# Fitting an antibody to a DUF3303 domain

The chemical problem at this site was its mixed character. On the target, a DUF3303 domain-containing protein from Saccharopolyspora shandongensis, nonpolar side chains lay close to charged helical faces and exposed backbone. An antibody Fv had to cover the oily parts without leaving buried polar groups unpaired.

Target sequence: MLWYCRFKWHQHTRADDVRRRVLEQHEQRTDVAGKIKGWYNLAGGGAGFILLESDDPQQVSEILQPYMDLISWDVHVVYELSYQKAIEEFRKQLQANA

Starting antibody: VH: QVQLVQSGAEVKKPGSSVKVSCKASGGSFGLFLISWVRQAPGQGLEWMGWILPIHDMTNYAQKFQGRVIITADESSNTAYMELNSLKSEDTAVYYCAKDLDSEEGFIITIGEGGLDIWGQGTMVTVSS VL: DIVLTQTPLSLPVSLGDQASISCRSSQSVLDNIFPRPVHWYLQKPGQSPKLLIYKTSNRASGVPDRFSGSGSGTDFTLKISRVEAEDLGVYFCSQSDALVRITFGAGTKLELK

Co-folded model of the target and the binder:
Amino acid sequence: MLWYCRFKWHQHTRADDVRRRVLEQHEQRTDVAGKIKGWYNLAGGGAGFILLESDDPQQVSEILQPYMDLISWDVHVVYELSYQKAIEEFRKQLQANA
Amino acid sequence: QVQLVQSGAEVKKPGSSVKVSCKASGGSFGLFLISWVRQAPGQGLEWMGWILPIHDMTNYAQKFQGRVIITADESSNTAYMELNSLKSEDTAVYYCAKDLDSEEGFIITIGEGGLDIWGQGTMVTVSS
Amino acid sequence: DIVLTQTPLSLPVSLGDQASISCRSSQSVLDNIFPRPVHWYLQKPGQSPKLLIYKTSNRASGVPDRFSGSGSGTDFTLKISRVEAEDLGVYFCSQSDALVRITFGAGTKLELK
């Protein structure tokens, strides 16, 4: 399963606190890098999302929980949709609505 | 708009199998999250599993794991539920149902909106 | 696995009464990472279930405003402000787990006294 893990820093969270925590977690867990399919920050900072691949919600929780004093998470199961496939499906949907 | 039409009633003997079809009209079948839900006479609703056709991704209730097979054919906009090794306790109305689409921008999540479109149901009777 | 406990199992009413149906989840929501939405359905005799409320409090298309949903944590409620004859039937709650596996409550029969 592909997990969309949206994050937002808490009001008091500083960038070096997040960086330090990420490095601490990297030292403790060697299996996380292979599960991260994407990591995206908002250009303005303080928010973004991570794409995780796992079939085990406990693994997802174990990856995200160590940050919860610094970061709020909003997690959803998602699927990939190519641009071409999206166009094809949207045409079908709009024709059905007509 | 979107409609789900199921195959007709079936009478089966114990130990046999049944395969119920669910044909979608309208919408984007490949993007539908199709659940199968059954209801024994006078009983409540029991979720069996779902399929997301575009990725051939399935999930099954533990009670049915190993007995149920859910498939989809995008060319015919049809989902199927096959239940094997039938027992009298499997006598029920079998429904297919579509999850409500998510509208979170360009990010499409699955399974969060409830089952908004239901088929008419298929009675499967298992008797000797 | 989630267990949903509905109360009451039978709710006799007079037309025009307010009705309230409870759904309690066995799953803890102390881990707020995963969405675990609760939905409500009405099934009338001889018909397929119909979605009434999704994600706790959102009315489905065509559902009258006398229906409202609320709740948080493990406790969820469906209310009908003034019961009409067309509201009679069996109400089910449902909840999905983190793997998007669905559980239904046992149902609440709303019936005339």

No experiment stands behind the structures or binding outcomes described here; all are predictions. Numbering runs sequentially along each chain. Antibody residues are labelled heavy-chain or light-chain, and unlabelled residues belong to the target. Each mutant was built on, and compared with, the best design so far, called the current lead.

## Light-chain P35K

The light-chain P35K swap was predicted to improve binding, and it was carried forward. The CDR-L1 proline had rested against target V75, whereas the lysine found no lasting partner. Nearby, target S61 traded contact with light-chain F34 for light-chain I33. Removing proline's backbone constraint may have let the loop settle differently, but the contacts did not explain the gain.

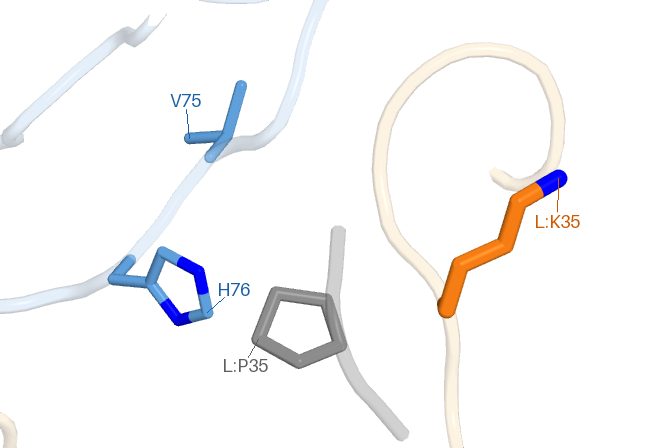
Light-chain P35K is shown near target V75 and H76, with the old side chain gray, the new one orange and target residues blue. These views use one predicted model apiece and draw its polar contacts as dashes; the text counts only contacts that most of the models share.

## Heavy-chain G27A, G30A and L31I

The mutant carrying heavy-chain G27A, G30A and L31I was modelled as about as effective a binder as the current lead, which stayed in place. In CDR-H1, the first alanine remained at the fringe, the second lost glycine's backbone hydrogen bond to target E89, and isoleucine only grazed Y79 and E89, where leucine had packed. The contacts did not reveal why these losses cost so little.

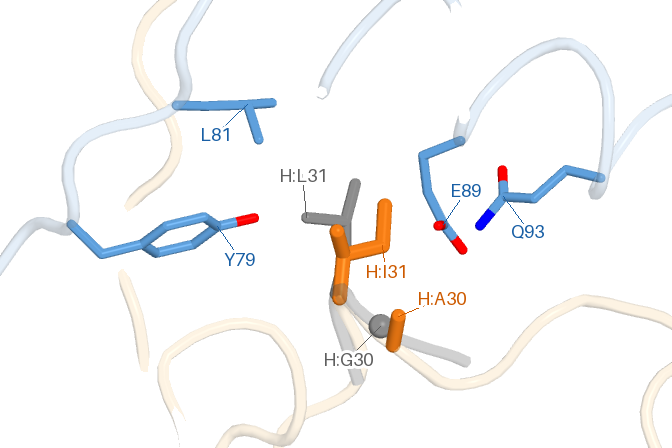
Heavy-chain L31I and G30A are shown with target Y79, L81, E89 and Q93.

## Heavy-chain I54L and I110Y

The heavy-chain I54L and I110Y mutant showed greatly reduced predicted binding and was discarded. The CDR-H2 isoleucine had lain against target Y79 and K85, while the CDR-H3 isoleucine had packed on V77 and Y79 and hydrogen-bonded to V77, backbone to backbone. No reliable bound arrangement emerged. Tyrosine may have crowded that pairing, although neither swap was tested separately.

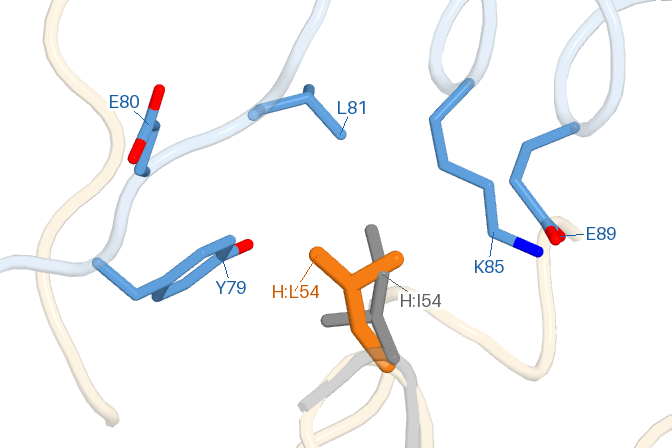
Heavy-chain I54L is shown with target Y79, E80, L81, K85 and E89.

## Heavy-chain G26Y and L31M

Taken together, heavy-chain G26Y and L31M were expected to tighten binding, and both entered the current lead. Tyrosine packed against target A96, which glycine had hardly reached. Methionine exchanged leucine's Y79 contact for F90 and kept E89. Hydrogen bonds formed from the heavy-chain F29 backbone to E89 and from heavy-chain N77 to K92, while heavy-chain S28 lost its bond to the E89 backbone. A broad ring and a flexible nonpolar chain plausibly seated CDR-H1 better along this helix.

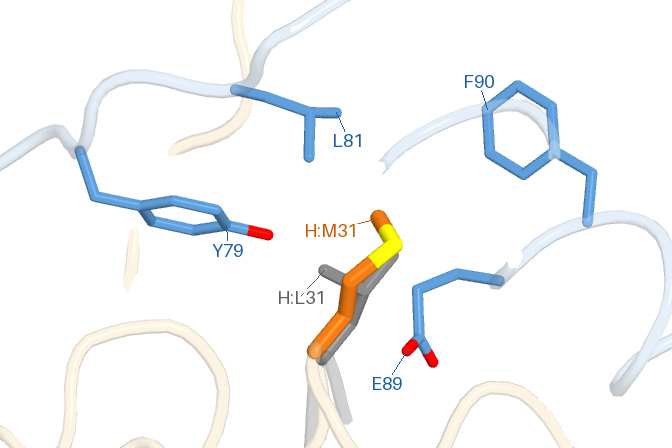
Heavy-chain L31M is shown with target Y79, L81, E89 and F90.

## Heavy-chain M31H and light-chain L99F

Heavy-chain M31H with light-chain L99F made predicted binding much worse, and neither was kept. Histidine touched target Y79, L81 and E89 but lost F90, and the CDR-H1 backbone bonds to E89 disappeared. In CDR-L3, phenylalanine retained leucine's contact with P57 but not M1. Either rigid ring may have fitted less well than the flexible chain it replaced.

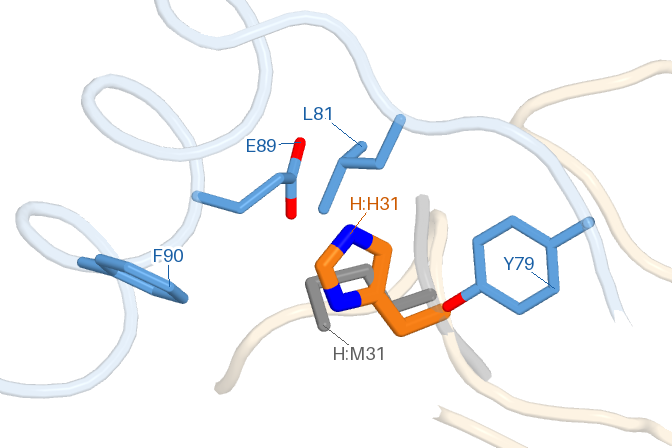
Heavy-chain M31H is shown with target Y79, L81, E89 and F90.

## Heavy-chain L100Q, T109I and I110L, and light-chain N32S

The mutant with heavy-chain L100Q, T109I and I110L and light-chain N32S was a stronger predicted binder and became the current lead. Glutamine, like the leucine before it, held no stable target contact. The new isoleucine still packed on H76, and the new leucine preserved both the V77 backbone bond and the packing on V77 and Y79. Serine largely withdrew from M68, while light-chain F34 regained S61. More nonpolar surface against H76 may have helped, but no single swap could be credited.

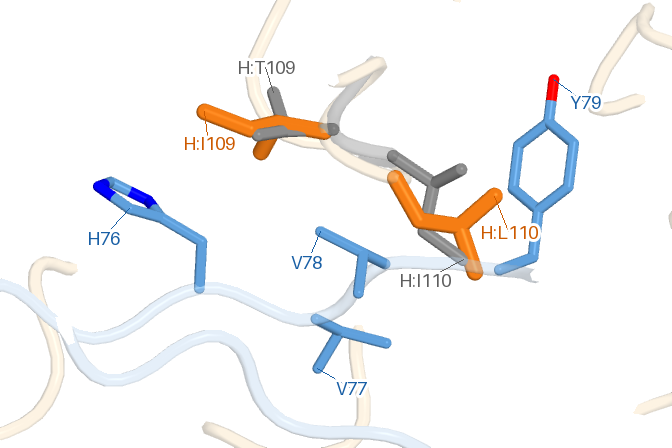
Heavy-chain I110L and T109I are shown with target H76, V77, V78 and Y79.

## Heavy-chain I54D and light-chain S32V

The mutant pairing heavy-chain I54D with light-chain S32V showed sharply reduced binding in the model and was dropped. Aspartate formed a salt bridge with target K85 but gave up isoleucine's packing on Y79. Valine packed on Q65 and M68, while the hydrogen bonds from heavy-chain F29 and N77 were lost. An exposed salt bridge often repays little of the cost of stripping water from its charges, so this one may have been a poor trade.

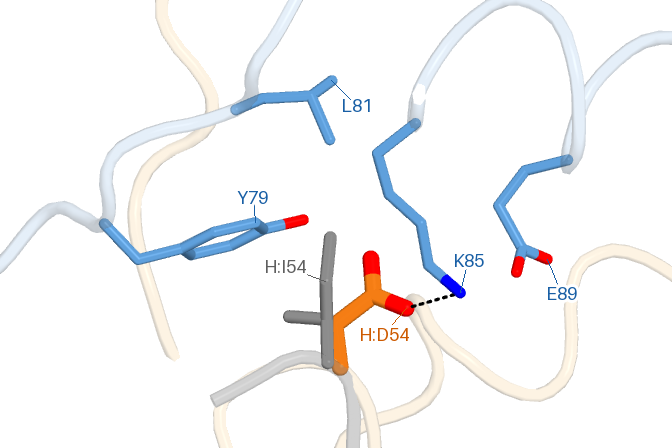
Heavy-chain I54D is shown with target Y79, L81, K85 and E89.

## Heavy-chain I107Y and light-chain F34Y

In combination, heavy-chain I107Y and light-chain F34Y were expected to bind far less tightly, leaving the current lead unchanged. The heavy-chain tyrosine lost isoleucine's contact with target Y4. The light-chain phenylalanine had nestled among W3, P57, V60, S61 and V75, but tyrosine kept only V75. This mostly nonpolar pocket perhaps had no room or partner for a hydroxyl, though either swap could have caused the decline.

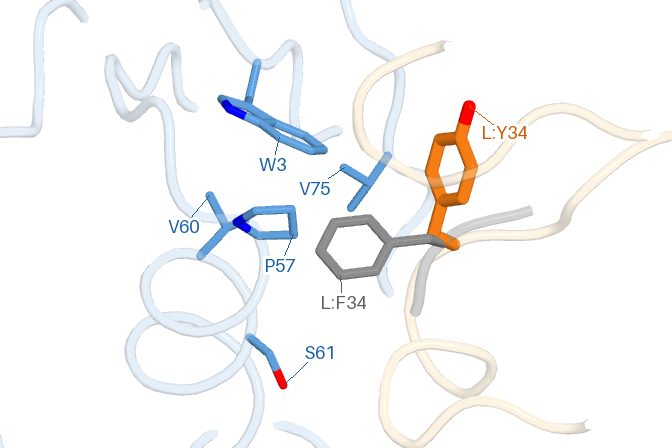
Light-chain F34Y is shown with target W3, P57, V60, S61 and V75.

## Heavy-chain Y26H and L110A

With heavy-chain Y26H and L110A, predicted binding worsened greatly, and both were rejected. Histidine still met target A96, although the hydrogen bonds from heavy-chain F29 and N77 vanished. Alanine kept Y79 but lost the packing and backbone bond at V77, as light-chain V100 also lost V77. A substantial aliphatic side chain may have been needed to hold the CDR-H3 backbone against that strand.

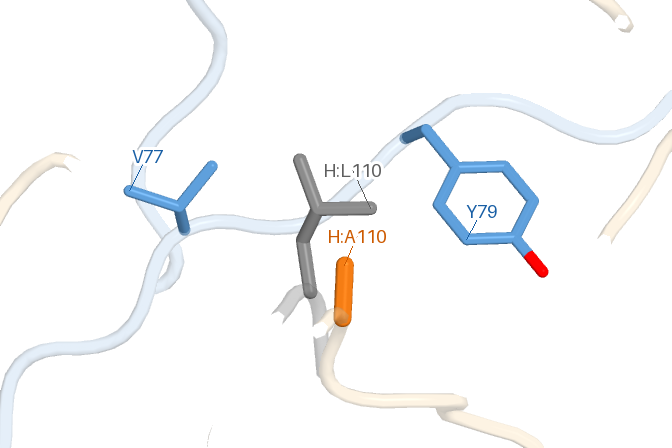
Heavy-chain L110A is shown with target V77 and Y79.

## Heavy-chain L52Y

The heavy-chain L52Y mutant was a much weaker predicted binder than the current lead and was set aside. This CDR-H2 tyrosine packed on target Y79, as leucine had, and added a hydrogen bond to it. However, heavy-chain L110 lost its own Y79 contact. The larger ring probably disturbed the shared packing by more than the new bond was worth.

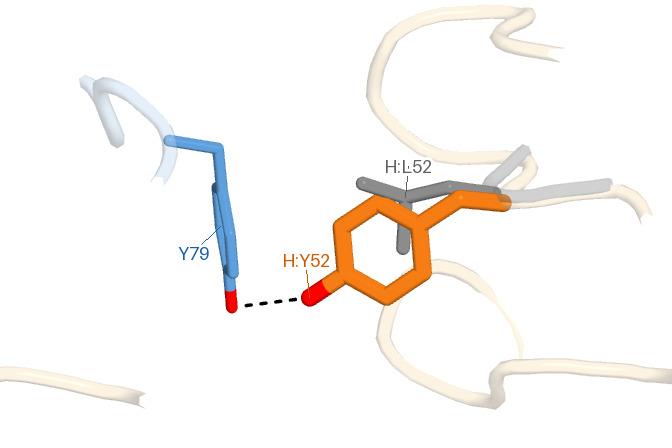
Heavy-chain L52Y is shown with target Y79.

## Heavy-chain L52A

The heavy-chain L52A mutant showed greatly reduced predicted binding and was not retained. Alanine no longer held target Y79, and the CDR-H1 contacts rearranged, with heavy-chain F29 losing its backbone bond to E89. Together with the tyrosine result, this suggested a space sized for leucine, which a ring overfilled and a methyl group left empty.

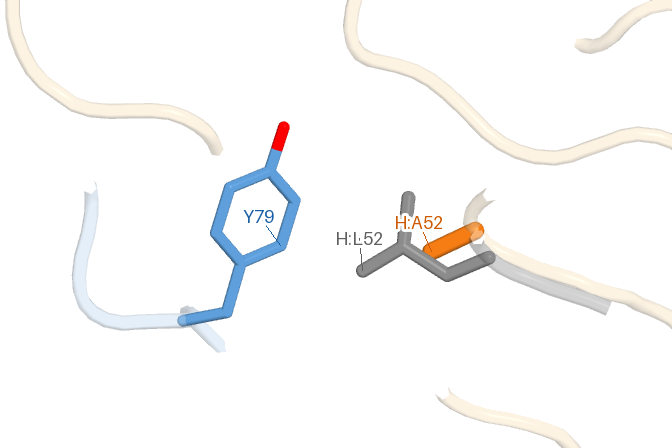
Heavy-chain L52A is shown with target Y79.

## Heavy-chain G27Q

On its own, heavy-chain G27Q was expected to loosen binding severely, so glycine stayed. Glutamine packed on target Q93 and A96, where glycine had only brushed the helix. Yet heavy-chain S28 lost its E89 packing and its backbone bond to Q93, and heavy-chain F29 lost its bond to E89. Since alanine had been tolerated in an earlier combination, the longer side chain may have pushed the loop out of position.

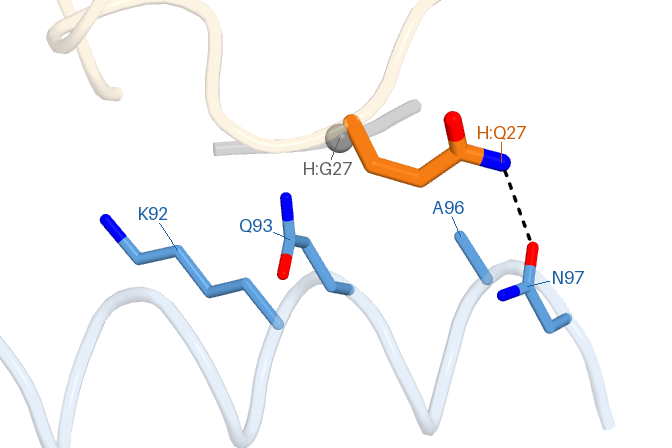
Heavy-chain G27Q is shown with target K92, Q93, A96 and N97.

## Heavy-chain N59K and light-chain I33L and V100I

Heavy-chain N59K with light-chain I33L and V100I improved predicted binding, and all were carried forward. The CDR-H2 lysine and CDR-L3 isoleucine both gained packing on target M1, which heavy-chain W50 released, and the isoleucine retained V77. The CDR-L1 leucine kept S61, L64 and V75 while exchanging Q65 and M68 for W73. Longer or reshaped hydrocarbon chains, including lysine's stem, may have matched these nonpolar surfaces better, but their contributions were not separated.

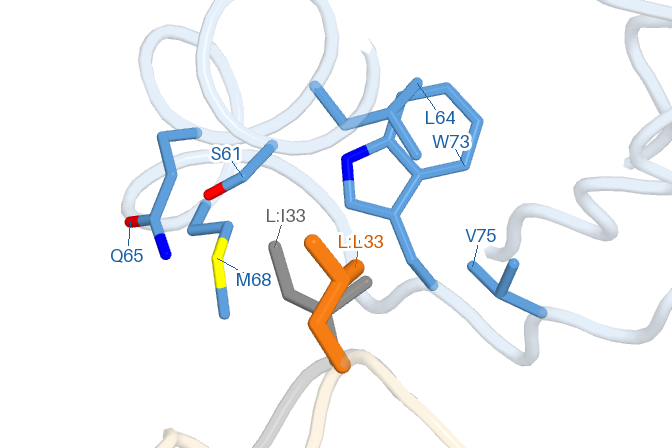
Light-chain I33L is shown with target S61, L64, Q65, M68, W73 and V75.

## Heavy-chain F29L, K59F and L110Q

The heavy-chain F29L, K59F and L110Q mutant was computed to be a far weaker binder and was abandoned. The original residues had supplied, respectively, a backbone bond to target E89, packing on M1, and the grip on V77 and Y79. The mutant could not be placed on the target with confidence. A polar amide seemed ill suited to V77 and Y79, but any of the swaps could have been responsible.

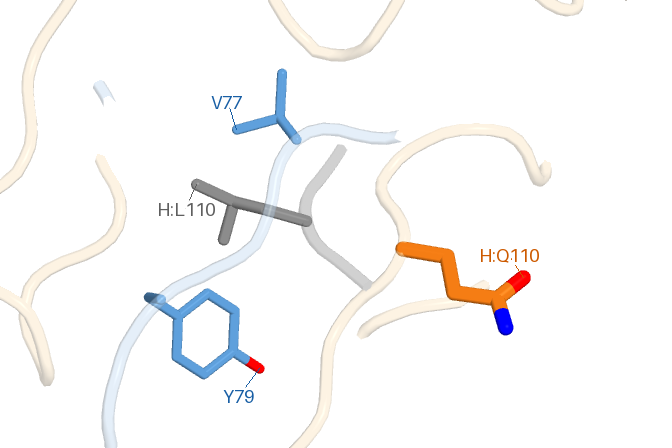
Heavy-chain L110Q is shown with target V77 and Y79.

## Light-chain F34M and L99F

The light-chain F34M and L99F mutant showed reduced predicted binding, and the current lead stood. Methionine touched target V75 instead of the pocket formed by W3, P57, V60 and S61, while the new phenylalanine again lost M1. Light-chain K35, which by this stage formed a salt bridge with D74 and packed on H76, lost both contacts. Vacating the pocket may have unsettled CDR-L1, although the CDR-L3 swap could have shared the blame.

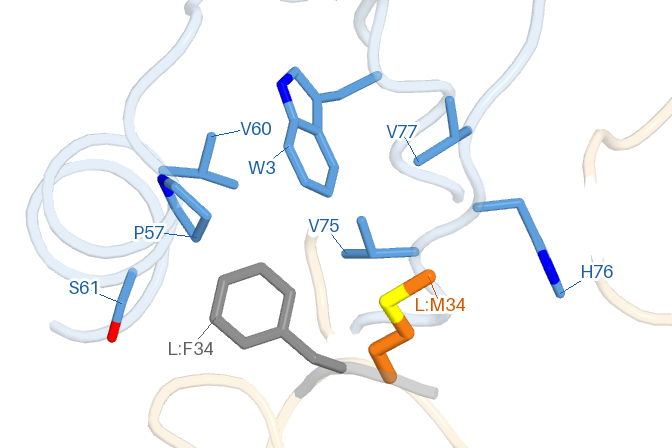
Light-chain F34M is shown with target W3, P57, V60, S61, V75, H76 and V77.

## Heavy-chain F29Y, G30E and I109N, and light-chain F34L

Taken as a whole, the mutant with heavy-chain F29Y, G30E and I109N and light-chain F34L was expected to bind much less tightly, and it went no further. Tyrosine and glutamate both lost backbone bonds to target E89. Glutamate packed on K85 and E89, putting like charges near each other. Asparagine added a hydrogen bond to H76, while leucine retained only P57 from the pocket. Losses in both chains probably outweighed the new contacts.

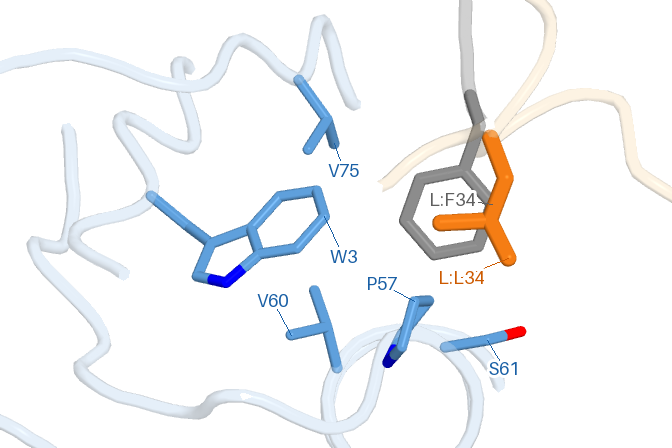
Light-chain F34L is shown with target W3, P57, V60, S61 and V75.

## Heavy-chain E104D and E112D

Heavy-chain E104D and E112D worsened predicted binding, so both CDR-H3 glutamates remained. The first aspartate kept the salt bridge to target R6 and gained packing and a hydrogen bond at Y4. The second lost the hydrogen bond to H76. The charges were unchanged, which suggested that side-chain reach mattered, perhaps most toward H76.

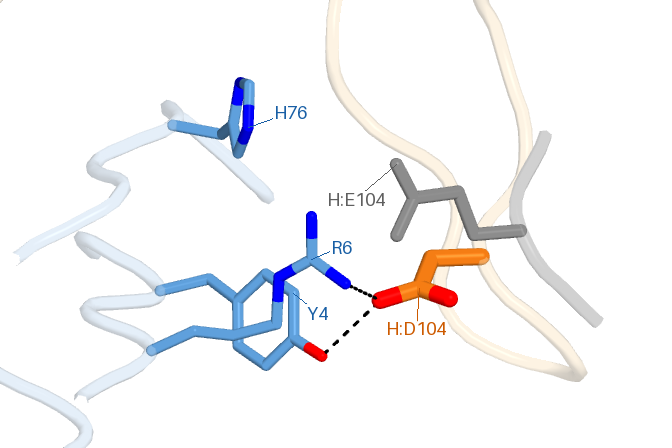
Heavy-chain E104D is shown with target Y4, R6 and H76.

## Light-chain F34T

The light-chain F34T mutant was a far weaker predicted binder and was rejected. Threonine touched target V75 but lost W3, P57, V60 and S61. Light-chain L33 also lost V75, and light-chain K35 lost D74 and H76. This isolated swap supported the inference that phenylalanine anchored CDR-L1, consistent with the lost pocket contacts of tyrosine, methionine and leucine.

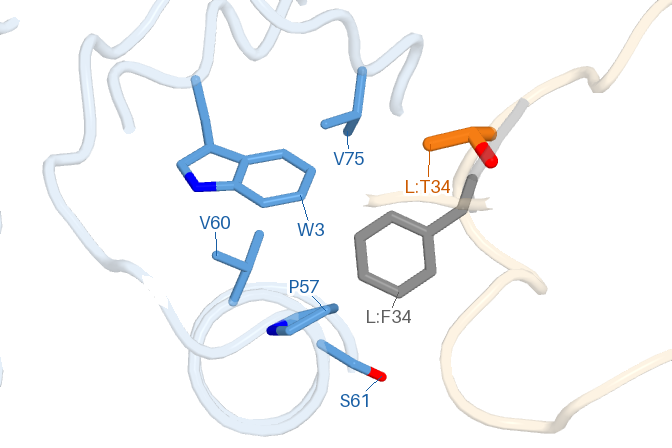
Light-chain F34T is shown with target W3, P57, V60, S61 and V75.

## The resulting antibody

The best design combined heavy-chain G26Y, L31M, N59K, L100Q, T109I and I110L with light-chain N32S, I33L, P35K and V100I. It was predicted to bind far better than the starting antibody, with a confidently modelled interface.

Final antibody: VH: QVQLVQSGAEVKKPGSSVKVSCKASYGSFGMFLISWVRQAPGQGLEWMGWILPIHDMTKYAQKFQGRVIITADESSNTAYMELNSLKSEDTAVYYCAKDQDSEEGFIIILGEGGLDIWGQGTMVTVSS VL: DIVLTQTPLSLPVSLGDQASISCRSSQSVLDSLFKRPVHWYLQKPGQSPKLLIYKTSNRASGVPDRFSGSGSGTDFTLKISRVEAEDLGVYFCSQSDALIRITFGAGTKLELK

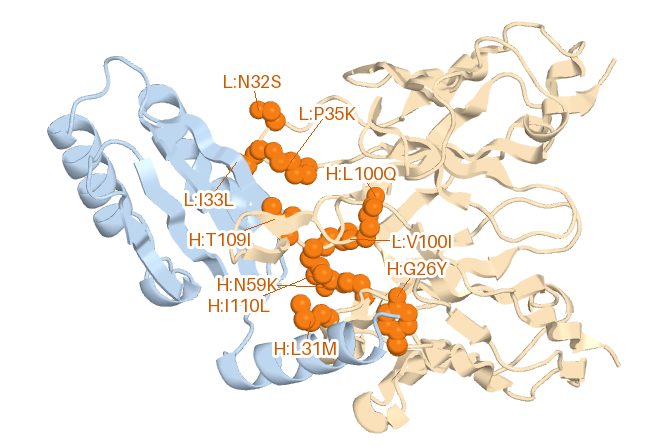
The final complex is shown with the target pale blue, the antibody pale orange and the side chains that differ from the start as orange spheres.

## What this target wants from a binder

The predictions favored closely fitted nonpolar side chains. Light-chain F34 supplied a plain aromatic ring to the W3, P57, V60 and S61 pocket, with light-chain L33 against L64, W73 and V75. Target Y79 preferred medium-sized aliphatic neighbors, including heavy-chain L52, I54 and L110, the last also pairing with the V77 backbone. Target M1 was covered by light-chain L99 and I100 and heavy-chain K59.

Along the helix bearing E89, the favored design placed heavy-chain Y26 on A96 and flexible heavy-chain M31 against F90, with a small residue at heavy-chain position 27 and backbone bonds from CDR-H1. Long charged side chains completed the interface, with heavy-chain E104 reaching R6, heavy-chain E112 reaching H76 and light-chain K35 reaching D74.

The predictions argued most directly against shrinking light-chain F34, resizing heavy-chain L52 or placing a long side chain at heavy-chain position 27. Combined swaps also cautioned against small, polar or aromatic residues at heavy-chain position 110, a ring at light-chain position 99, and shortening the CDR-H3 glutamates. A new hydrogen bond or salt bridge was a poor bargain when existing packing was lost with it.